# Side-chain changes in a minibinder for a head decoration protein

The starting design is a 91-residue helical minibinder, modelled with helices 1 and 5 resting on strands and adjoining loops of its target, a head decoration protein from Eubacteriales. Structures and outcomes alike are computed rather than measured, so every statement about binding is a prediction drawn from a modelled interface.

Target sequence: MGTYVNKIDGKTRPNFLASEIGLVQKTRLIPDTMGAEDGTRKIVKAGTVFPANDQTAQGIVFEDVDVTYGDRIASVIVAGRIYKNRLPAEPVAGTGESDSAVIALQKSGIVFEDAPETTRA

Starting binder sequence: DHSLRLAMNLLDIVGEFAENNGMDAEQVVKDFIAIFIKNAPGAKTPEQALLYFKKNPDKADKFMEKLAKKHGFDEDSENVLKLALNRFIAQ

Predicted structure:
């Protein structure tokens, strides 16, 4: 078939996505409390740790979500290969499982990779 | 007013959910409204139904199952809609 499935809806691939192999996305409710003020808008940036950057982390927001007028439905990456240093805020490493977003995301199915220029093609 | 605005926003979320899943958003929203009102004793509008469920939050999950069965939502999707409703009734 003539289209890329993970680009079929006109969305571009996020630059923090290391590979589309093994990518799993799920539909989630994005609460407007996750949004950061951006002028007159409130935005949850693509690459934001969902639902919070702590041990409760479940995944990574796939695209920018405008929550200015309330909660929104959006896709969240729950498994896949991610360039940690390309996220708008790096997942909190913490001191262990009780305070680490990194560990929680890895348990969900996220694999963090090195920067693309110095890693395997 | 606040309750009317919340009810309209909830309907927008249901429509966005349908679109994200490749469904007929107009039909899903129409069915949601009918089921939402039917399961709120005395309600004639989405706003009145929302007010009912604010007083009876334990009953809110059951009608989402009806919508899910009608449109073939999987359990994960049904839980997203339940969460959305519960957040709106908590406001």
């Amino acid at each position: 078939m003539g289209t890329y499935v993970n680009k079929i809806d006109g969305k571009t691939r996020p630059n923090f996505l290391a590979s589309e192999i093994g990518l799993v996305q799920k539909t989630r409710l994005i609460p407007d409390t996750m949004g950061a003020e951006d002028g007159t808008r409130k935005i949850v940036k693509a690459g934001t740790v969902f639902p919070a950057n702590d041990q409760t982390a479940q995944g990574i927001v796939f695209e920018d979500v405008d929550v200015t007028y309330g909660d929104r439905i959006a896709s969240v990456i729950v498994a896949g290969r991610i360039y940690k240093n390309r996220l708008p805020a790096e997942p909190v490493a913490g001191t262990g499982e009780s305070d680490s977003a990194v560990i929680a995301l890895q348990k969900s199915g996220i694999v963090f990779e090195d920067a693309p220029e110095t890693t395997r093609a | 007013d606040h309750s009317l605005r919340l009810a309209m926003n909830l309907l927008d979320i249901v429509g966005e959910f349908a679109e994200n899943n490749g469904m007929d958003a107009e039909q899903v929203v129409k069915d949601f409204i009918a089921i939402f009102i039917k399961n709120a004793p005395g309600a004639k509008t989405p706003e009145q139904a929302l007010l009912y469920f604010k007083k009876n939050p334990d009953k809110a999950d059951k009608f989402m199952e009806k919508l899910a069965k009608k449109h073939g939502f999987d359990e994960d999707s049904e839980n997203v809609l339940k969460l959305a409703l519960n957040r709106f009734i908590a406001q």

On binder helix 1, I13 lies against target L29, D71, R72 and I73, and F17 covers target T27 and I73. Binder E16 forms a salt bridge with target R72, binder N20 hydrogen-bonds to target T27, and both also lean on target I73.

On binder helix 5, D76 pairs with target R28 while V80 rests against the same arginine. Binder L83 and A84 meet target L29, and binder R87 lies along target P31 and forms a salt bridge with target D71.

## 1. V80->M and R87->E

With V80->M and R87->E in helix 5, the binder is predicted to bind far worse than the starting design. V80 originally contacts target R28, and R87 pairs with target D71, but the candidate cannot be placed reliably on the target. Glutamate would plausibly repel D71 and methionine might crowd R28, although the effects cannot be separated.

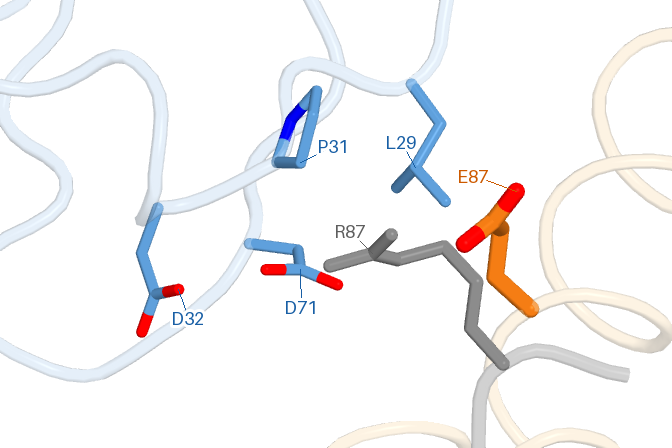
Binder R87->E near target L29, P31, D32 and D71, with the old side chain in gray, the new one in orange and target residues in blue. Only one of the repeated predictions is pictured each time, with dashes for its possible hydrogen bonds; a bond that most other predictions lack is treated as absent in the text.

## 2. F17->L and D76->A

This candidate combines F17->L with D76->A and comes out behind the starting design. Its position on the target is uncertain. Leucine replaces the aromatic ring that covers target T27 and I73, and alanine cannot keep the salt bridge to target R28, so either loss could be responsible.

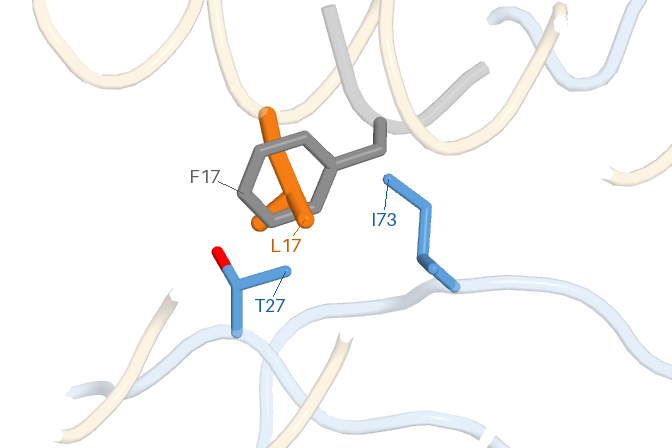
Binder F17->L beside target T27 and I73.

## 3. N20->A and N21->E

When helix 1 takes N20->A and N21->E, the modelled interface improves. The hydrogen bond to target T27 shifts along the binder helix: A20 gives it up and only grazes target T27 and I73, while E21 forms one where N21 hardly reached. The greater length of glutamate probably suits the distance to the threonine hydroxyl. Both changes are carried forward.

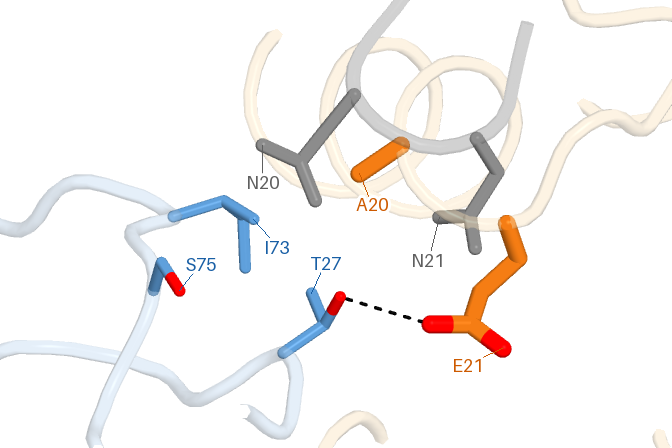
Binder N20->A and N21->E with target T27, I73 and S75.

## 4. F17->A and D76->E

Pairing F17->A with D76->E leaves the candidate far behind the best design so far. No dependable bound arrangement emerges. Alanine removes most of the side chain lying over target T27 and I73, whereas glutamate retains the charge facing target R28. Loss of the ring is the likelier cause on chemical grounds, but it is not tested alone.

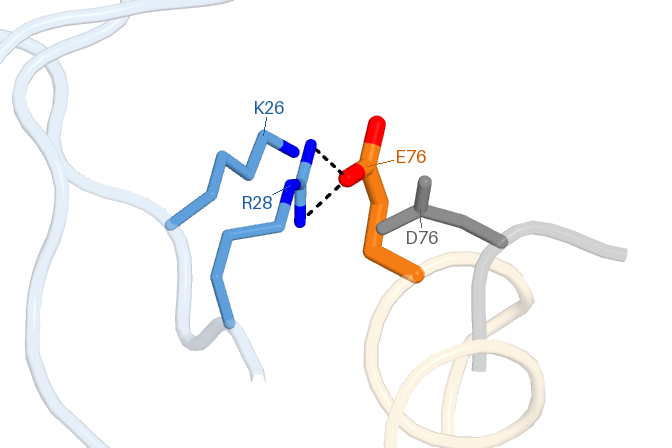
Binder D76->E near target K26 and R28.

## 5. V80->I and R87->A

The changes V80->I and R87->A make predicted binding much worse. In the best design so far, binder R87 lies against target P31 and D71 and forms salt bridges with target D32 and D71. Alanine has neither the reach nor the charge for this, and isoleucine adds bulk where valine meets target R28. Either could matter, and the candidate's placement is too uncertain to show new contacts.

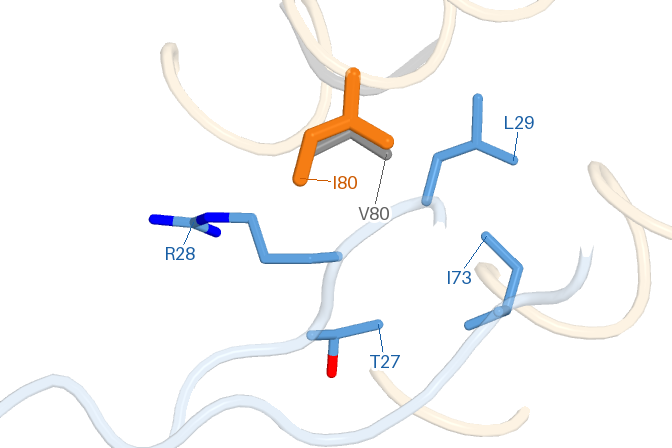
Binder V80->I, laid onto the earlier design's pose, with target T27, R28, L29 and I73.

## 6. F88->Q

A single change in helix 5, F88->Q, comes out ahead and is kept. Both side chains only brush target D71, and elsewhere binder I13 loses its packing against target R72. A polar amide may suit the edge of an acidic patch better than a hydrophobic ring does, but the contacts do not explain the gain.

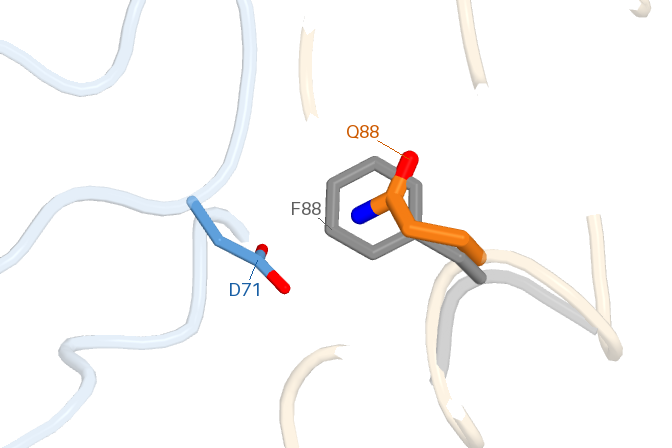
Binder F88->Q next to target D71.

## 7. F73->M

The candidate carrying F73->M, in a binder loop, is predicted to bind better and becomes the best design so far. Neither phenylalanine nor methionine makes lasting contact with the target here. The benefit is presumably indirect, perhaps through the way this loop positions helix 5.

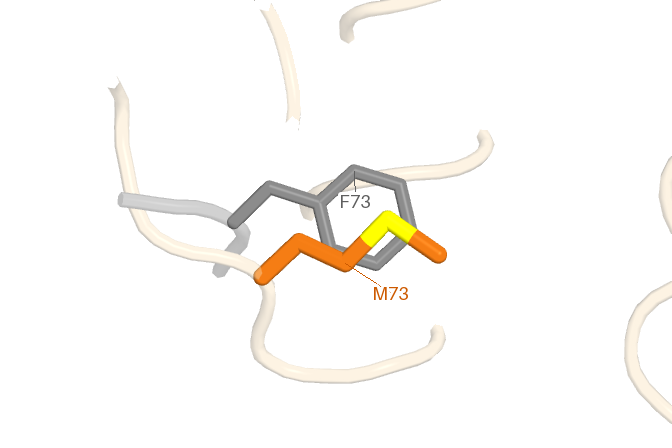
Binder F73->M, with no target residue close enough to be drawn.

## 8. R87->Y

With R87->Y, the modelled interface deteriorates sharply. The binder no longer settles convincingly on the target. Tyrosine is large but uncharged, so it cannot replace the salt bridges to target D32 and D71. Because the change is made alone, it suggests that bulk and a hydrogen-bonding group are not enough at this position.

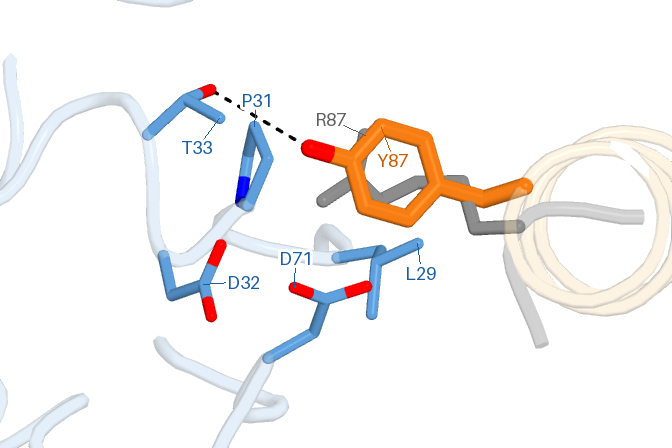
Binder R87->Y among target L29, P31, D32, T33 and D71.

## 9. G15->A

Introducing G15->A into helix 1 leaves predicted binding essentially unchanged. Glycine makes glancing contact with target Y4 and alanine has no consistent target partner, although binder A20 now settles against target T27. Alanine generally favors a helix more than glycine does, but no advantage appears and the change is not kept.

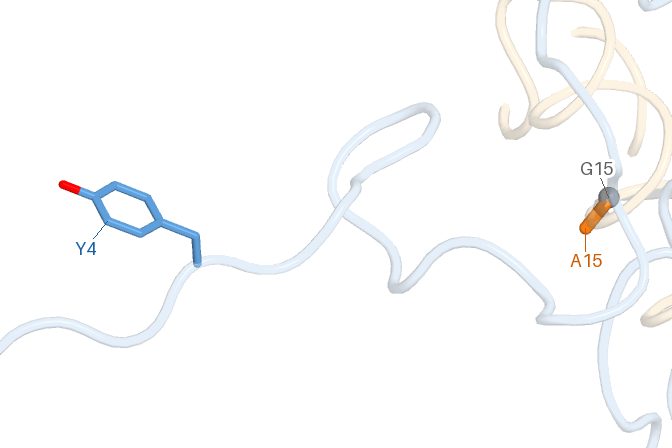
Binder G15->A with target Y4.

## 10. R87->K

The next candidate carries R87->K and is predicted to bind far worse. Lysine keeps the salt bridge to target D71 and rests on target L29, but loses the pairing with target D32 and the packing against P31 and D71. Packing also disappears between binder I13 and target D71, binder E16 and target R72, and binder A84 and target L29. Positive charge alone seems insufficient: the broad guanidinium group of arginine can probably span the aspartates in a way that lysine's compact amine cannot.

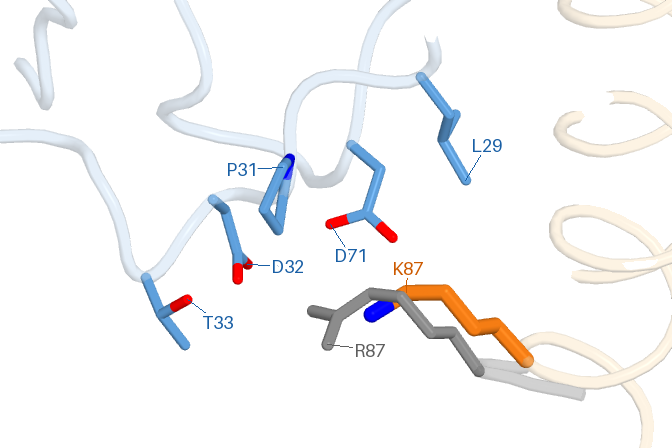
Binder R87->K surrounded by target L29, P31, D32, T33 and D71.

## 11. E21->N

E21->N restores the starting residue at this helix 1 position, and the candidate falls behind in the prediction. The hydrogen bond to target T27 gives way to a marginal contact. This isolates part of candidate 3 and supports a contribution from the glutamate itself, probably through that bond. Binder E21 stays.

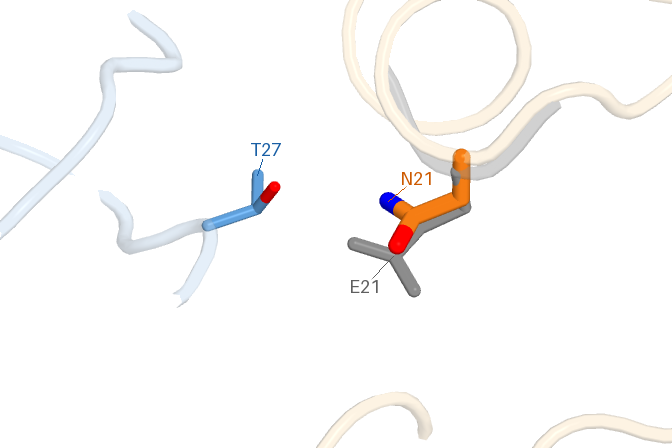
Binder E21->N beside target T27.

## 12. G15->K

With G15->K, the prediction is about level with the best design so far. The faint contact with target Y4 disappears, and lysine finds no stable partner on the target. Taken with the alanine result, this suggests that binder position 15 contributes little to the interface. Glycine is retained.

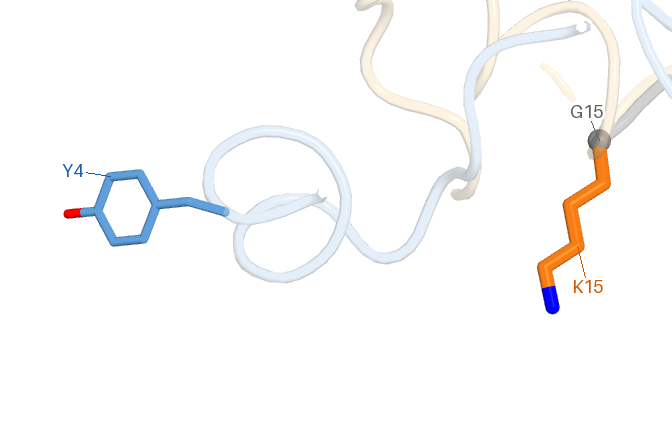
Binder G15->K with target Y4.

## 13. F17->L and R87->S

Together, F17->L and R87->S cause a large deterioration in the modelled interface. Binder L17 still meets target I73 but no longer covers target T27. Binder S87 hydrogen-bonds to target D71, without the salt bridges or packing of arginine. Binder V80 and A84 also lose their packing against target R28 and L29, respectively, suggesting a looser fit for helix 5. The other results at position 87 implicate the serine, though leucine may add to the loss.

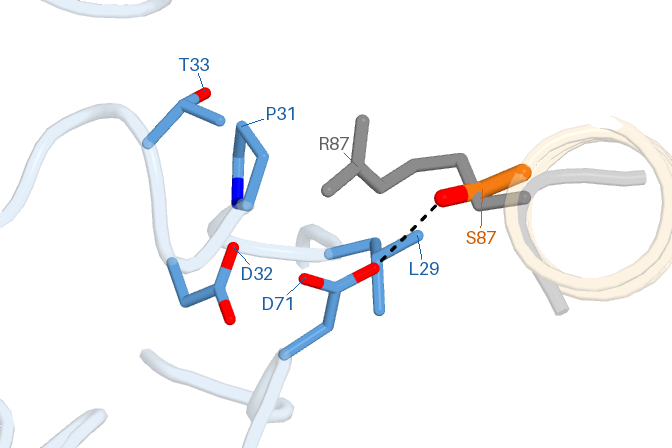
Binder R87->S near target L29, P31, D32, T33 and D71.

## 14. I13->L and V80->Y

The candidate with I13->L and V80->Y comes out far behind. Its modelled position is unreliable, so only the old contacts offer guidance. Binder I13 fits among target L29, D71 and I73, where leucine's different branching may fit less well. Tyrosine may be too large for valine's place against target R28. Neither change can be singled out.

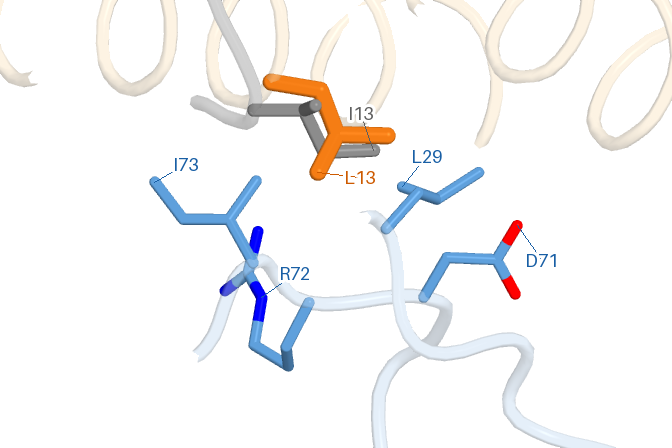
Binder I13->L among target L29, D71, R72 and I73.

## 15. A20->I and D76->E

Combining A20->I with D76->E gives a binder that is predicted to bind worse. Its contacts nevertheless expand. Isoleucine presses against target T27, I73 and A74, where alanine only skimmed the surface. Glutamate keeps the salt bridge to target R28, lies against that residue and also pairs with target K26. These contacts do not account for the result, although the larger side chains may carry a cost in strain or burial of polar groups.

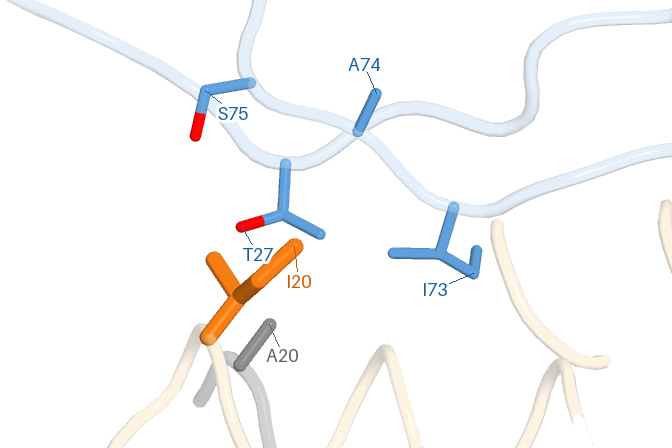
Binder A20->I with target T27, I73, A74 and S75.

## 16. D1->S and F63->V

With D1->S at the binder's N-terminus and F63->V in helix 4, the modelled interface improves, and both changes are kept. Neither position has a persistent target contact before or after. An effect on the binder's charge or internal packing is possible, but the contacts give no explanation and neither change is tested alone.

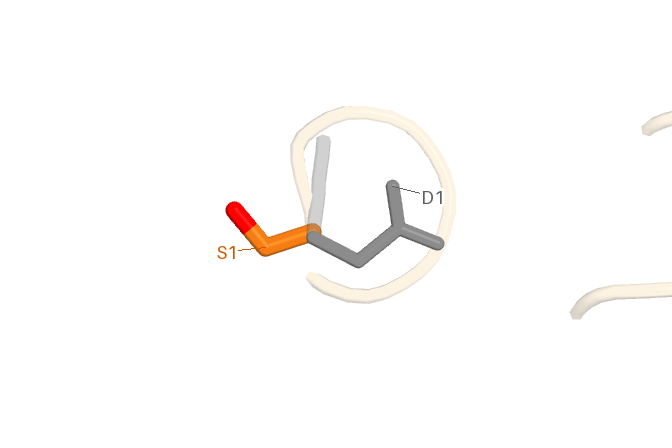
Binder D1->S, with no target residue near enough to be shown.

## 17. A84->L and R87->K

Placing A84->L and R87->K in helix 5 puts the candidate far behind the best design so far. Leucine contacts target L29, as alanine does, while lysine retains only the salt bridge to target D71. Binder N9 loses a hydrogen bond to target R72, and binder I13 and L83 lose their packing against target D71 and L29, respectively. R87->K alone already causes a large predicted loss, so the effect of the leucine remains unclear.

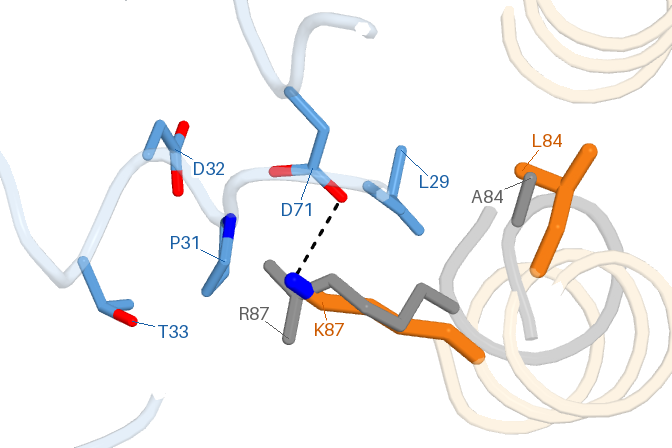
Binder A84->L and R87->K with target L29, P31, D32, T33 and D71.

## The final design and what the target favors

Candidate 16 is the best design overall and is predicted to bind far better than the starting design, with a confidently modelled interface. It carries D1->S, N20->A, N21->E, F63->V, F73->M and F88->Q.

Final binder sequence: SHSLRLAMNLLDIVGEFAEAEGMDAEQVVKDFIAIFIKNAPGAKTPEQALLYFKKNPDKADKVMEKLAKKHGMDEDSENVLKLALNRQIAQ

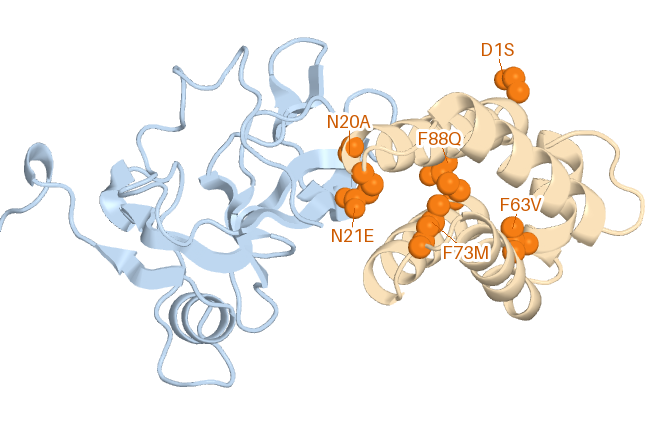
The whole final complex, with the target in pale blue, the binder in pale orange and side chains that differ from the start as orange spheres.

The predictions favor a hydrophobic center flanked by polar and charged partners. Binder I13 and F17 cover the target surface around T27, L29 and I73, with the small binder A20 against T27. From helix 5, V80 meets target R28, and L83 and A84 meet target L29. Around this center, acidic binder E16 and D76 pair with target R72 and R28, respectively. E16 also hydrogen-bonds to the backbone of target I73, and binder N9 to target R72.

The clearest predicted preference is for arginine at binder position 87, lying along target P31 and bridging target D32 and D71. Glutamate is favored over asparagine at binder position 21, where it reaches target T27. Away from the main contacts, the predictions favor binder Q88, M73 and the combination of S1 and V63, while position 15 accepts glycine, alanine or lysine about equally.

Above all, the predictions argue against replacing binder R87, even with lysine. They also discourage shrinking F17, enlarging V80 or A20, and altering I13 or D76, although that evidence comes only from paired changes. Preserving a charge or adding contacts does not by itself secure better predicted binding to this target.